The nanobody covers a mostly stranded face of its target, a gamma-glutamylcyclotransferase AIG2-like domain protein from Bacillota. A row of valines gives this face a greasy middle, flanked by charged side chains of both signs, with acidic helix residues along one border and a loop along another. A good binder has to fill the greasy part snugly and answer the charges around it.

Target sequence: MNDRIYSAYGSNMNLKQMKKRCPNAKVIGKGELLGYKLTFRGRNFGVANVEESKDGRVPIVLWQITEECERALDRYEGFPQLYDKVVVRVSTSTGEQEAMIYIMTEQYESMPSIPKEHYFEIIRQGYKDNNIDIMPLFVAMNNTQDELKNSKVLDDFIR

Starting nanobody sequence: QVQLQESGGGLVQAGGSLRLSCAASGGPVYAYDMAWFRQAPGKAREFAAGIRARGGKTDYEDSVKGRFTISRDNAKNTMYLQMNSLKPEDTAVYYCAAGVVLPFVSLSDLEEYDYWGKGTQVTVSS

Predicted starting complex, target first:
Amino acid sequence: MNDRIYSAYGSNMNLKQMKKRCPNAKVIGKGELLGYKLTFRGRNFGVANVEESKDGRVPIVLWQITEECERALDRYEGFPQLYDKVVVRVSTSTGEQEAMIYIMTEQYESMPSIPKEHYFEIIRQGYKDNNIDIMPLFVAMNNTQDELKNSKVLDDFIR
Amino acid sequence: QVQLQESGGGLVQAGGSLRLSCAASGGPVYAYDMAWFRQAPGKAREFAAGIRARGGKTDYEDSVKGRFTISRDNAKNTMYLQMNSLKPEDTAVYYCAAGVVLPFVSLSDLEEYDYWGKGTQVTVSS
């Protein structure tokens, strides 16, 4: 029951993509995930993740999804090996409510990584689809670029 | 809406063991942060053990560490507290709780839990 309200912070904010993955899913709102920051992580290229951040806020789209849709999303997300499912509190115009997110497992949550251009554009379009301020998405991208610069500096230093 | 039902309490002699169960409905146990709290007569409700939704990381109050083990069985949608080497000071009403505890917030923070069972009595005789 409660795991049928799904909060998307990445590519599943995109209405066209969600229509393909979950034809019966319905947008029921938008808001922010509090206490987290948006990140991009991965070995080869970055995918969206959220990580703890005491003062952080992450834009989200709320979906009502069917059990069949949740099974399809589980396959796309690689649950439970790559992503966990957890309940979080999100802040919307009508108040706080519980929603499920996919969050990288700690063992998969590793290095900062720049997303592929097409993948990033899917997310950017998702922000536009839902009339969400794009600035937090670009801040997250800039932070990932800064993290990569710092990682390369550290690697050069210790070599 | 998550509903929690404890079972497994009772009377036991010091040195004995009990296993408490917390059966959940209305939501999956793996998706919530969960904990056991206990309340001795005349005392405040206190943290005993907790388990996080993400990664299943556990935490224990110092006086029960090494004697109590929290776990969950996702297929049965049930959380457990295995209590070994029980002492008279473990006598209390034990409550299971579920909620959303931000990663930087302690599992011992009672105010983070929105769903509570009605409690089960554990009495340890000397």

Both chains are numbered sequentially from their first residue, so the nanobody numbers don't follow an antibody scheme. The structures and the binding outcomes described here are all computed, and none has been measured in a laboratory.

In the starting model, CDR1 and the long CDR3 lie over the target's central strands, around V86, V87 and E98. CDR2 reaches the acidic helix residues E106 and E109, and the tip of CDR3 touches the loop at G35 and the stretch from E52 to K54. Each round below makes one change to the current lead, which is replaced only when a change is predicted to do better.

Round one makes the change K57->D in CDR2, and predicted affinity falls sharply. The binder's K57 forms a salt bridge with the target's E106. D57 puts a negative charge near that same glutamate, so repulsion in place of attraction is the likely reason. The starting design remains the current lead.

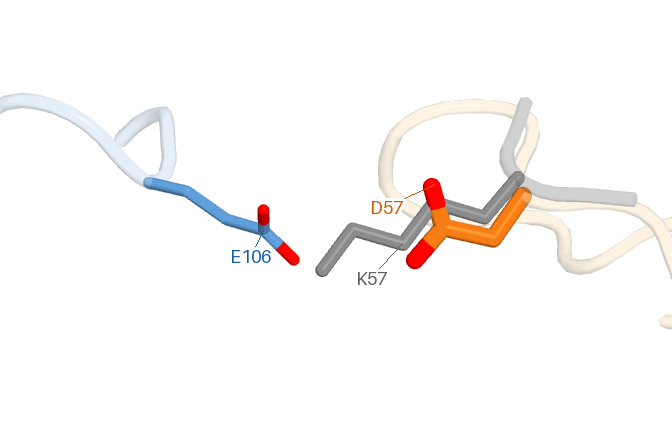
K57->D beside the target's E106, with the old side chain in gray, the new one in orange and the target in blue. These views use one predicted model apiece and draw its polar contacts as dashes; the text counts only contacts that most of the models share.

Round two turns to CDR1 with A31->Q, which is predicted to strengthen binding. A31 rests on the target's V86 and shares a backbone-to-backbone hydrogen bond with V87. Q31 keeps both, adds a hydrogen bond to R4 and also touches K85, although the neighboring Y30 gives up its own contact with K85. The longer, polar side chain probably helps by reaching R4. Q31 is carried forward in the new current lead.

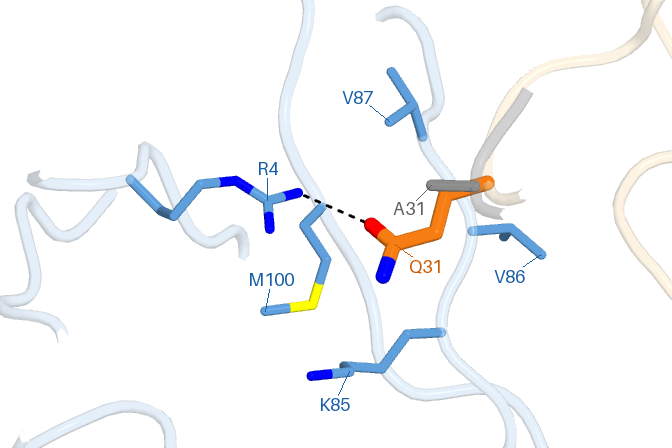
A31->Q among the target's R4, K85, V86, V87 and M100.

Round three tries L110->I in CDR3, with no clear change in predicted affinity. Neither side chain makes a steady contact with the target, and the two are equal in size and similarly greasy, so a neutral result is unsurprising. The current lead stands.

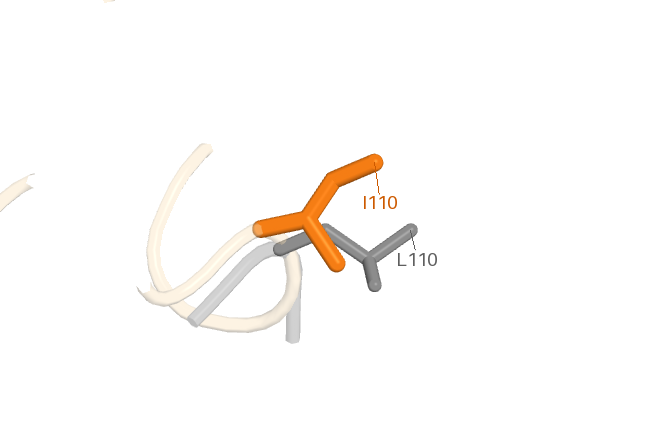
L110->I in CDR3, with no target residue close enough to be drawn.

Round four removes a charge from CDR3 with D114->A, and predicted affinity stays about level. D114 has a salt bridge with the target's R89 but also sits near E98, which carries the same negative charge. A114 makes little contact, while the binder's E112 picks up a salt bridge with R89. The original salt bridge seems to add little overall, and the lead is unchanged.

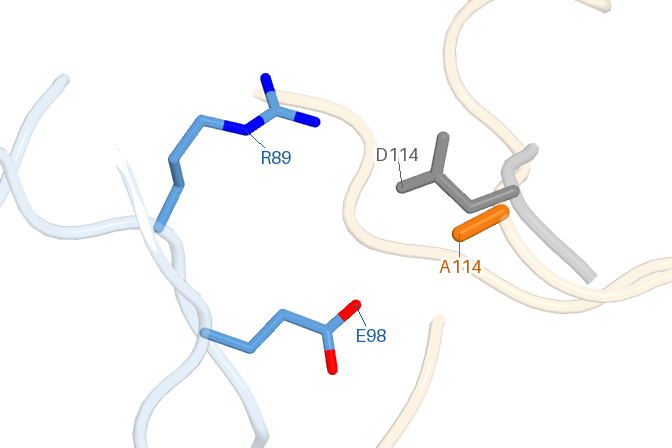
D114->A near the target's R89 and E98.

In round five the change is Y115->L, also in CDR3, and it is predicted to weaken binding. Y115 packs against the target's E98 and hydrogen-bonds to it. L115 has no polar group to offer and makes no steady contact. V100 gains a touch on E98 while Y32 loses its packing there. The missing hydrogen bond is a plausible cause, and Y115 stays.

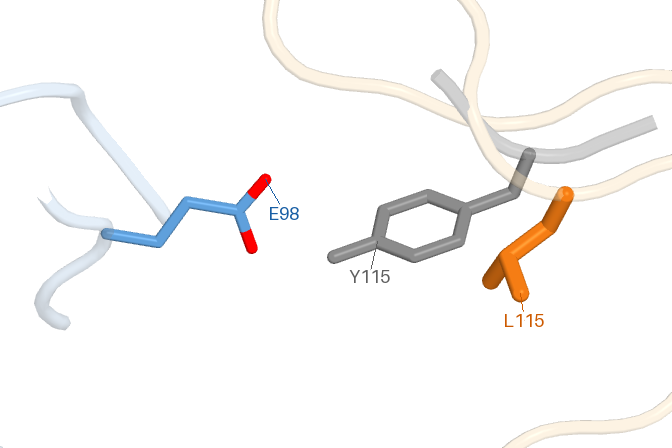
Y115->L facing the target's E98.

Round six, R54->S in CDR2, brings a large drop in predicted affinity. R54 does three jobs: it packs on the target's I103, its side chain hydrogen-bonds to the backbone of M104, and it forms a salt bridge with E109. Serine is short and uncharged, so it probably can't replace them, and the model no longer places the binder with confidence. R54 is kept.

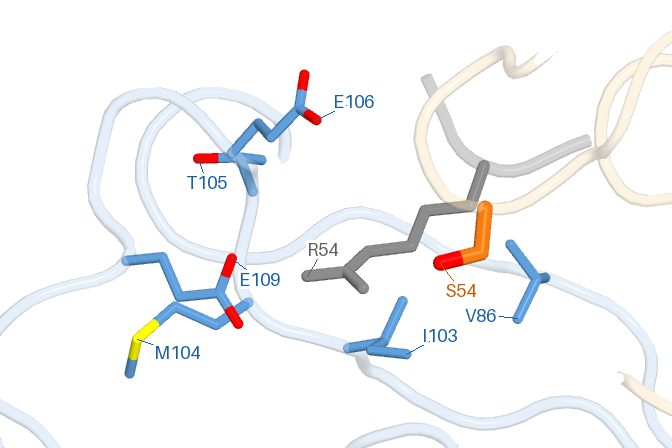
R54->S near the target's V86, I103, M104, T105, E106 and E109.

Round seven makes the change Y32->V in CDR1, which is predicted to weaken binding badly. Y32 lies against the target's V87 and E98 and hydrogen-bonds to E98. Valine has neither the aromatic ring nor the hydroxyl, and the predicted placement becomes unreliable. Loss of the broad ring is a likely factor. The lead keeps Y32.

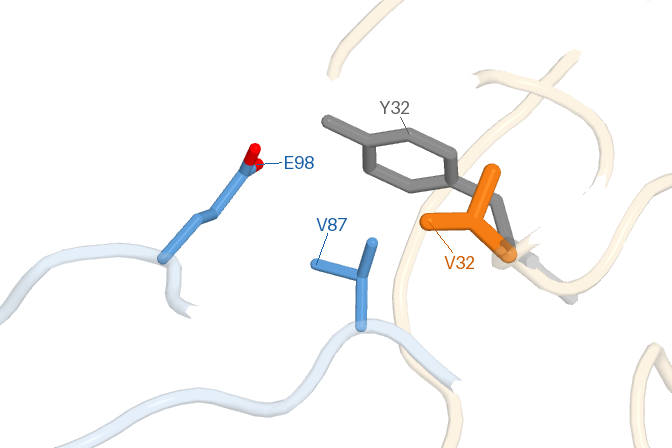
Y32->V, laid onto the earlier design's pose, beside the target's V87 and E98.

Round eight enlarges a small CDR2 residue with A53->I, and predicted affinity drops steeply. A53 sits directly on the target's V86. Isoleucine is just as greasy but much bulkier, and the model loses confidence in how the two proteins meet. Crowding is the natural inference, so A53 stays.

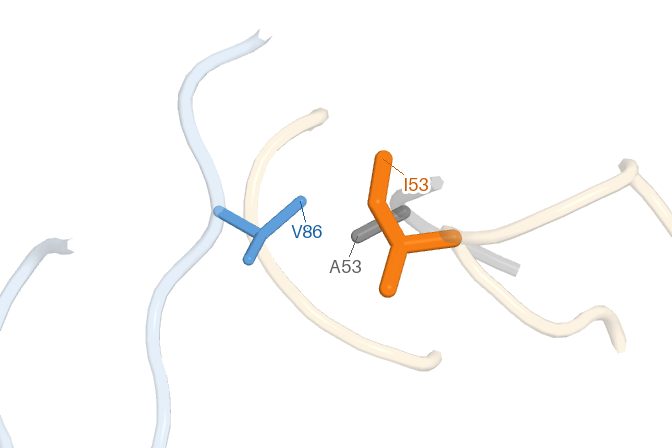
A53->I over the target's V86.

Round nine is P28->L, near the start of CDR1, and binding is predicted to be far weaker. P28 packs on the target's R4, whereas L28 makes no steady contact. V100 gains a touch on R89, evidently without making up the difference. Swapping a rigid proline for a flexible leucine may unsettle this part of the loop, though the contacts alone hardly account for so large a loss. P28 remains in the lead.

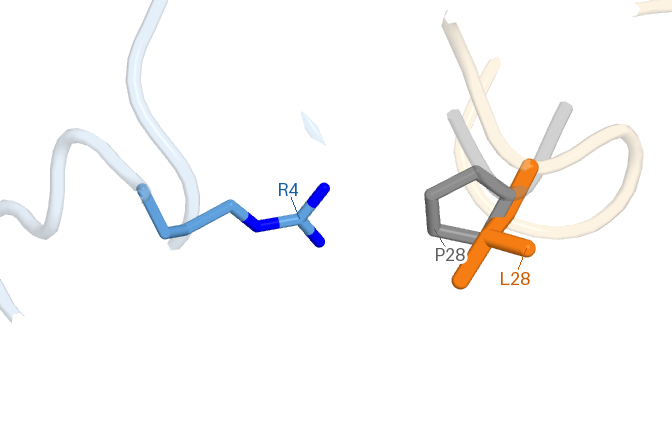
P28->L beside the target's R4.

Round ten returns to CDR2 with R54->H, and predicted affinity falls, though less severely than with serine. H54 still packs on the target's I103, but the hydrogen bond to the backbone of M104 and the salt bridge with E109 are gone. Histidine is shorter and less reliably charged than arginine, which fits a partial loss. The lead holds.

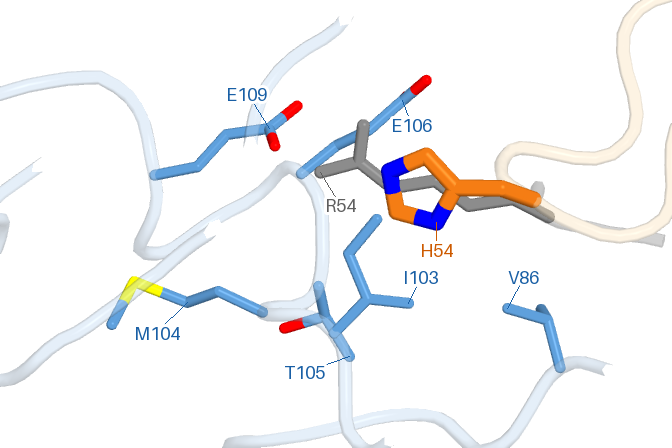
R54->H near the target's V86, I103, M104, T105, E106 and E109.

Round eleven tests P103->H at the tip of CDR3, and predicted affinity is about the same. P103 packs on the target's Y36 and E52. H103 keeps its place on E52, adding a hydrogen bond from its own backbone, but leaves Y36. L102 now covers both residues, while F104 loses its touch on E52. These gains and losses may roughly cancel, and P103 is retained.

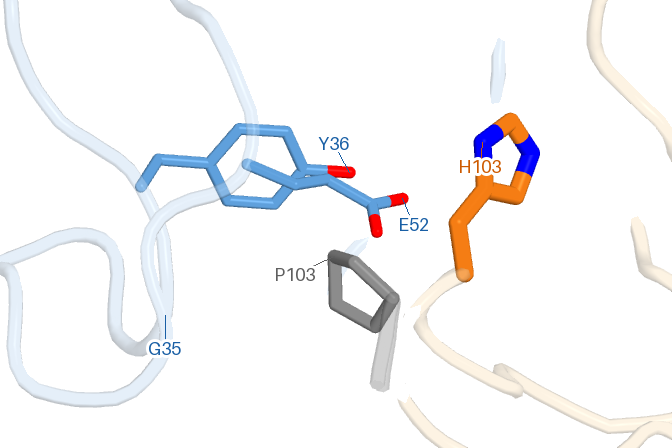
P103->H by the target's G35, Y36 and E52.

Round twelve tries A53->V in CDR2, which is predicted to weaken binding, less drastically than isoleucine did. V53 still packs on the target's V86, and V100 and P103 even gain contacts with R89 and G35. The contact list therefore doesn't show the problem. Extra bulk in a tight spot remains the simplest inference, and the lead keeps its alanine.

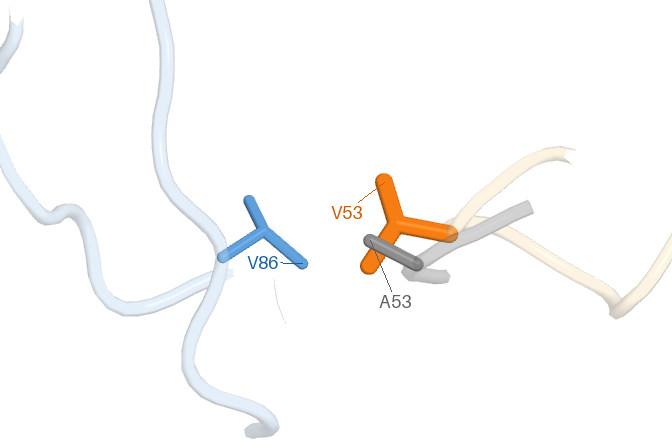
A53->V over the target's V86.

In round thirteen the change is P103->R, and predicted affinity declines. R103 stays against the target's Y36 but loses E52, despite carrying the opposite charge. Nearby, V100 gains R89 and E98, V101 gains V86, and Y32 lets go of E98. The contacts don't settle the matter, though arginine's length may suit this spot less well than compact proline. P103 stays.

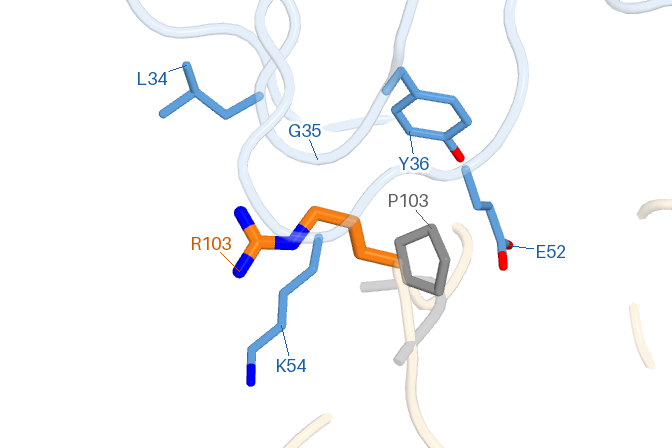
P103->R near the target's L34, G35, Y36, E52 and K54.

Round fourteen places asparagine in CDR2 with R54->N, and the predicted loss of binding is large. Asparagine is polar but short and uncharged, so it can't form arginine's salt bridge with the target's E109. As with serine, no dependable placement emerges. The current lead still carries R54.

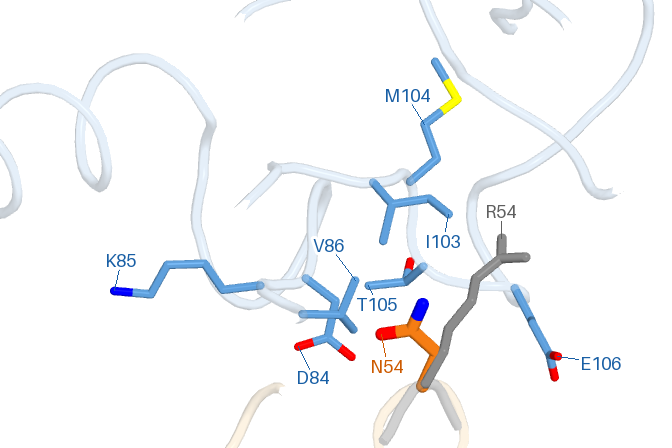
R54->N, laid onto the earlier design's pose, near the target's D84, K85, V86, I103, M104, T105 and E106.

Round fifteen makes the change F104->E in CDR3, and predicted affinity falls a long way. F104 spreads across the target's E52, S53 and K54. E104 keeps only a slight touch on K54, even though their charges are opposite, and a new V100 contact with R89 doesn't rescue it. Losing the greasy aromatic ring probably costs more than the new charge can return. F104 stays.

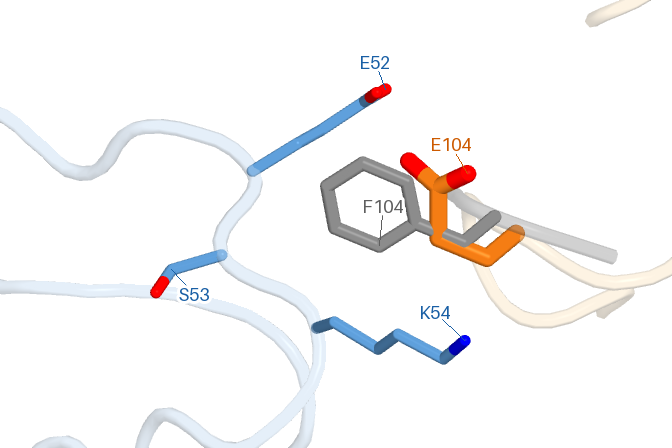
F104->E by the target's E52, S53 and K54.

Round sixteen alters CDR3 with G99->R, and predicted affinity rises. Neither G99 nor R99 touches the target steadily. Around it, V100 gains contacts with R89 and E98 and V101 gains V86, while Y32 loses both its packing on E98 and its hydrogen bond there. Much the same shifts accompanied the weaker P103->R, so they can't explain the gain by themselves. Its cause stays open, and R99 joins Q31 in the new current lead.

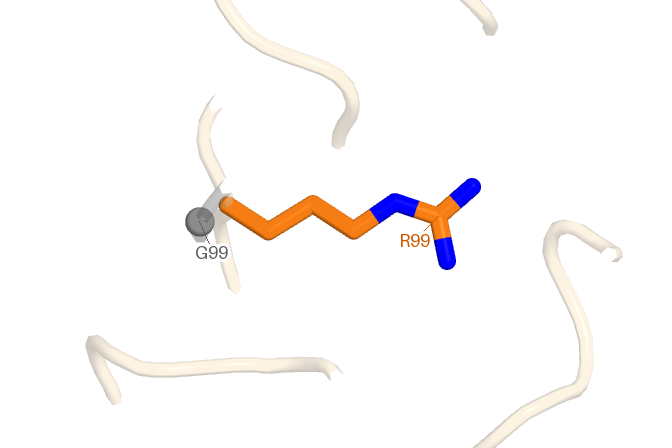
G99->R in CDR3, with no target residue close enough to be drawn.

Round seventeen revisits a charged CDR3 position with D114->S, and predicted affinity barely moves. The salt bridge between D114 and the target's R89 disappears, and S114 makes no steady contact. This time no other residue takes over the bridge, which supports the inference that it contributes little. The lead is unchanged.

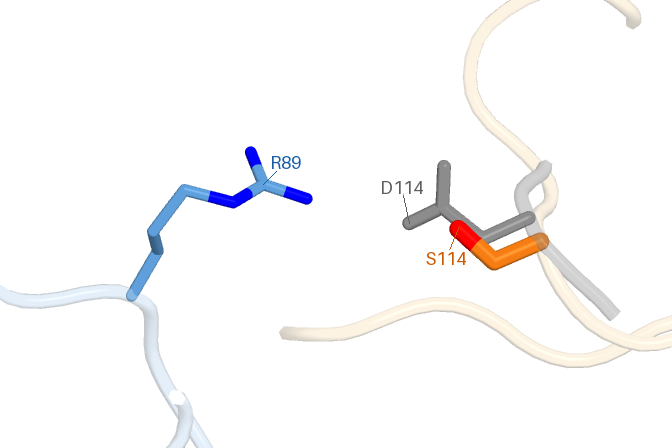
D114->S near the target's R89.

Round eighteen is F104->Y in CDR3, and it is predicted to weaken binding. Y104 keeps all of the packing on the target's E52, S53 and K54, and its side chain adds hydrogen bonds to the backbone of S53 and K54. On contacts alone it should do well. Perhaps placing a polar hydroxyl here costs more than it returns. F104 is kept.

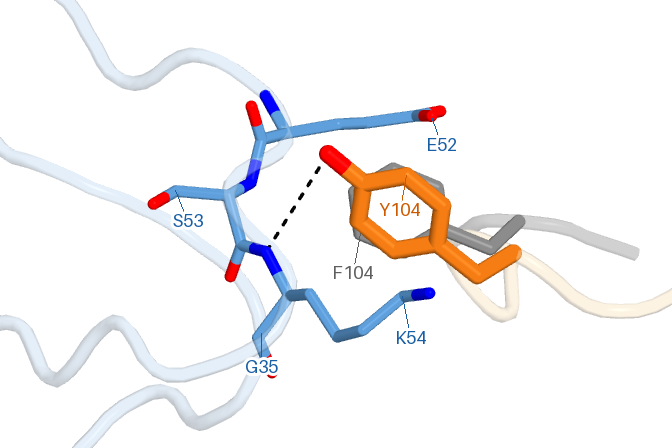
F104->Y by the target's G35, E52, S53 and K54.

The best design is therefore the starting nanobody with A31->Q and G99->R, and its predicted affinity is far higher than the start's.

Final nanobody sequence: QVQLQESGGGLVQAGGSLRLSCAASGGPVYQYDMAWFRQAPGKAREFAAGIRARGGKTDYEDSVKGRFTISRDNAKNTMYLQMNSLKPEDTAVYYCAARVVLPFVSLSDLEEYDYWGKGTQVTVSS

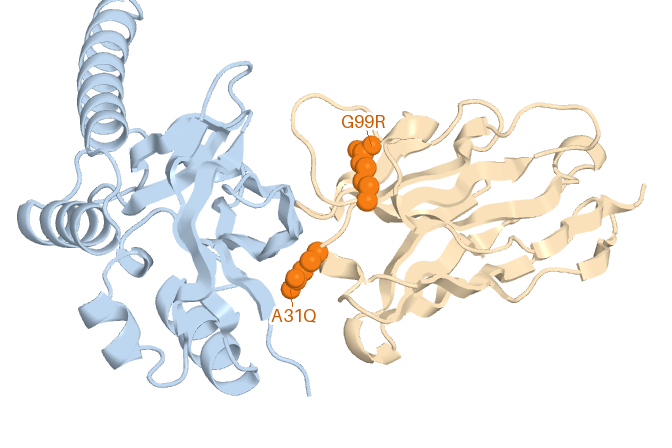
The complete final complex, with the target in pale blue, the nanobody in pale orange and the changed side chains Q31 and R99 as orange spheres.

What does this target want from a binder? The predictions favor a positive charge in CDR2 facing the acidic helix residues. R54 is the clearest case, since serine, asparagine and histidine all do worse. K57 points the same way, though only a reversal of its charge was tried. Between these charges and the central strands, position 53 should stay small, because even valine over V86 is too much.

In CDR1, the predictions favor a long polar side chain at 31, within reach of R4, along with proline at 28 and tyrosine at 32. Y32 probably matters for more than its grip on E98, since the final design loses that contact and still improves. In CDR3, position 104 wants a plain phenylalanine ring, and Y115 is worth keeping for its hydrogen bond to E98. Position 103 accepts proline or histidine but not arginine. Arginine at 99 helps for reasons the contacts don't reveal.

Some positions leave room to maneuver: 114 tolerates losing its charge, and 110 accepts a similar greasy residue. The things to avoid are negative charge facing E106, bulk over V86, and short substitutes for R54. An added hydrogen bond is no guarantee either, as F104->Y shows.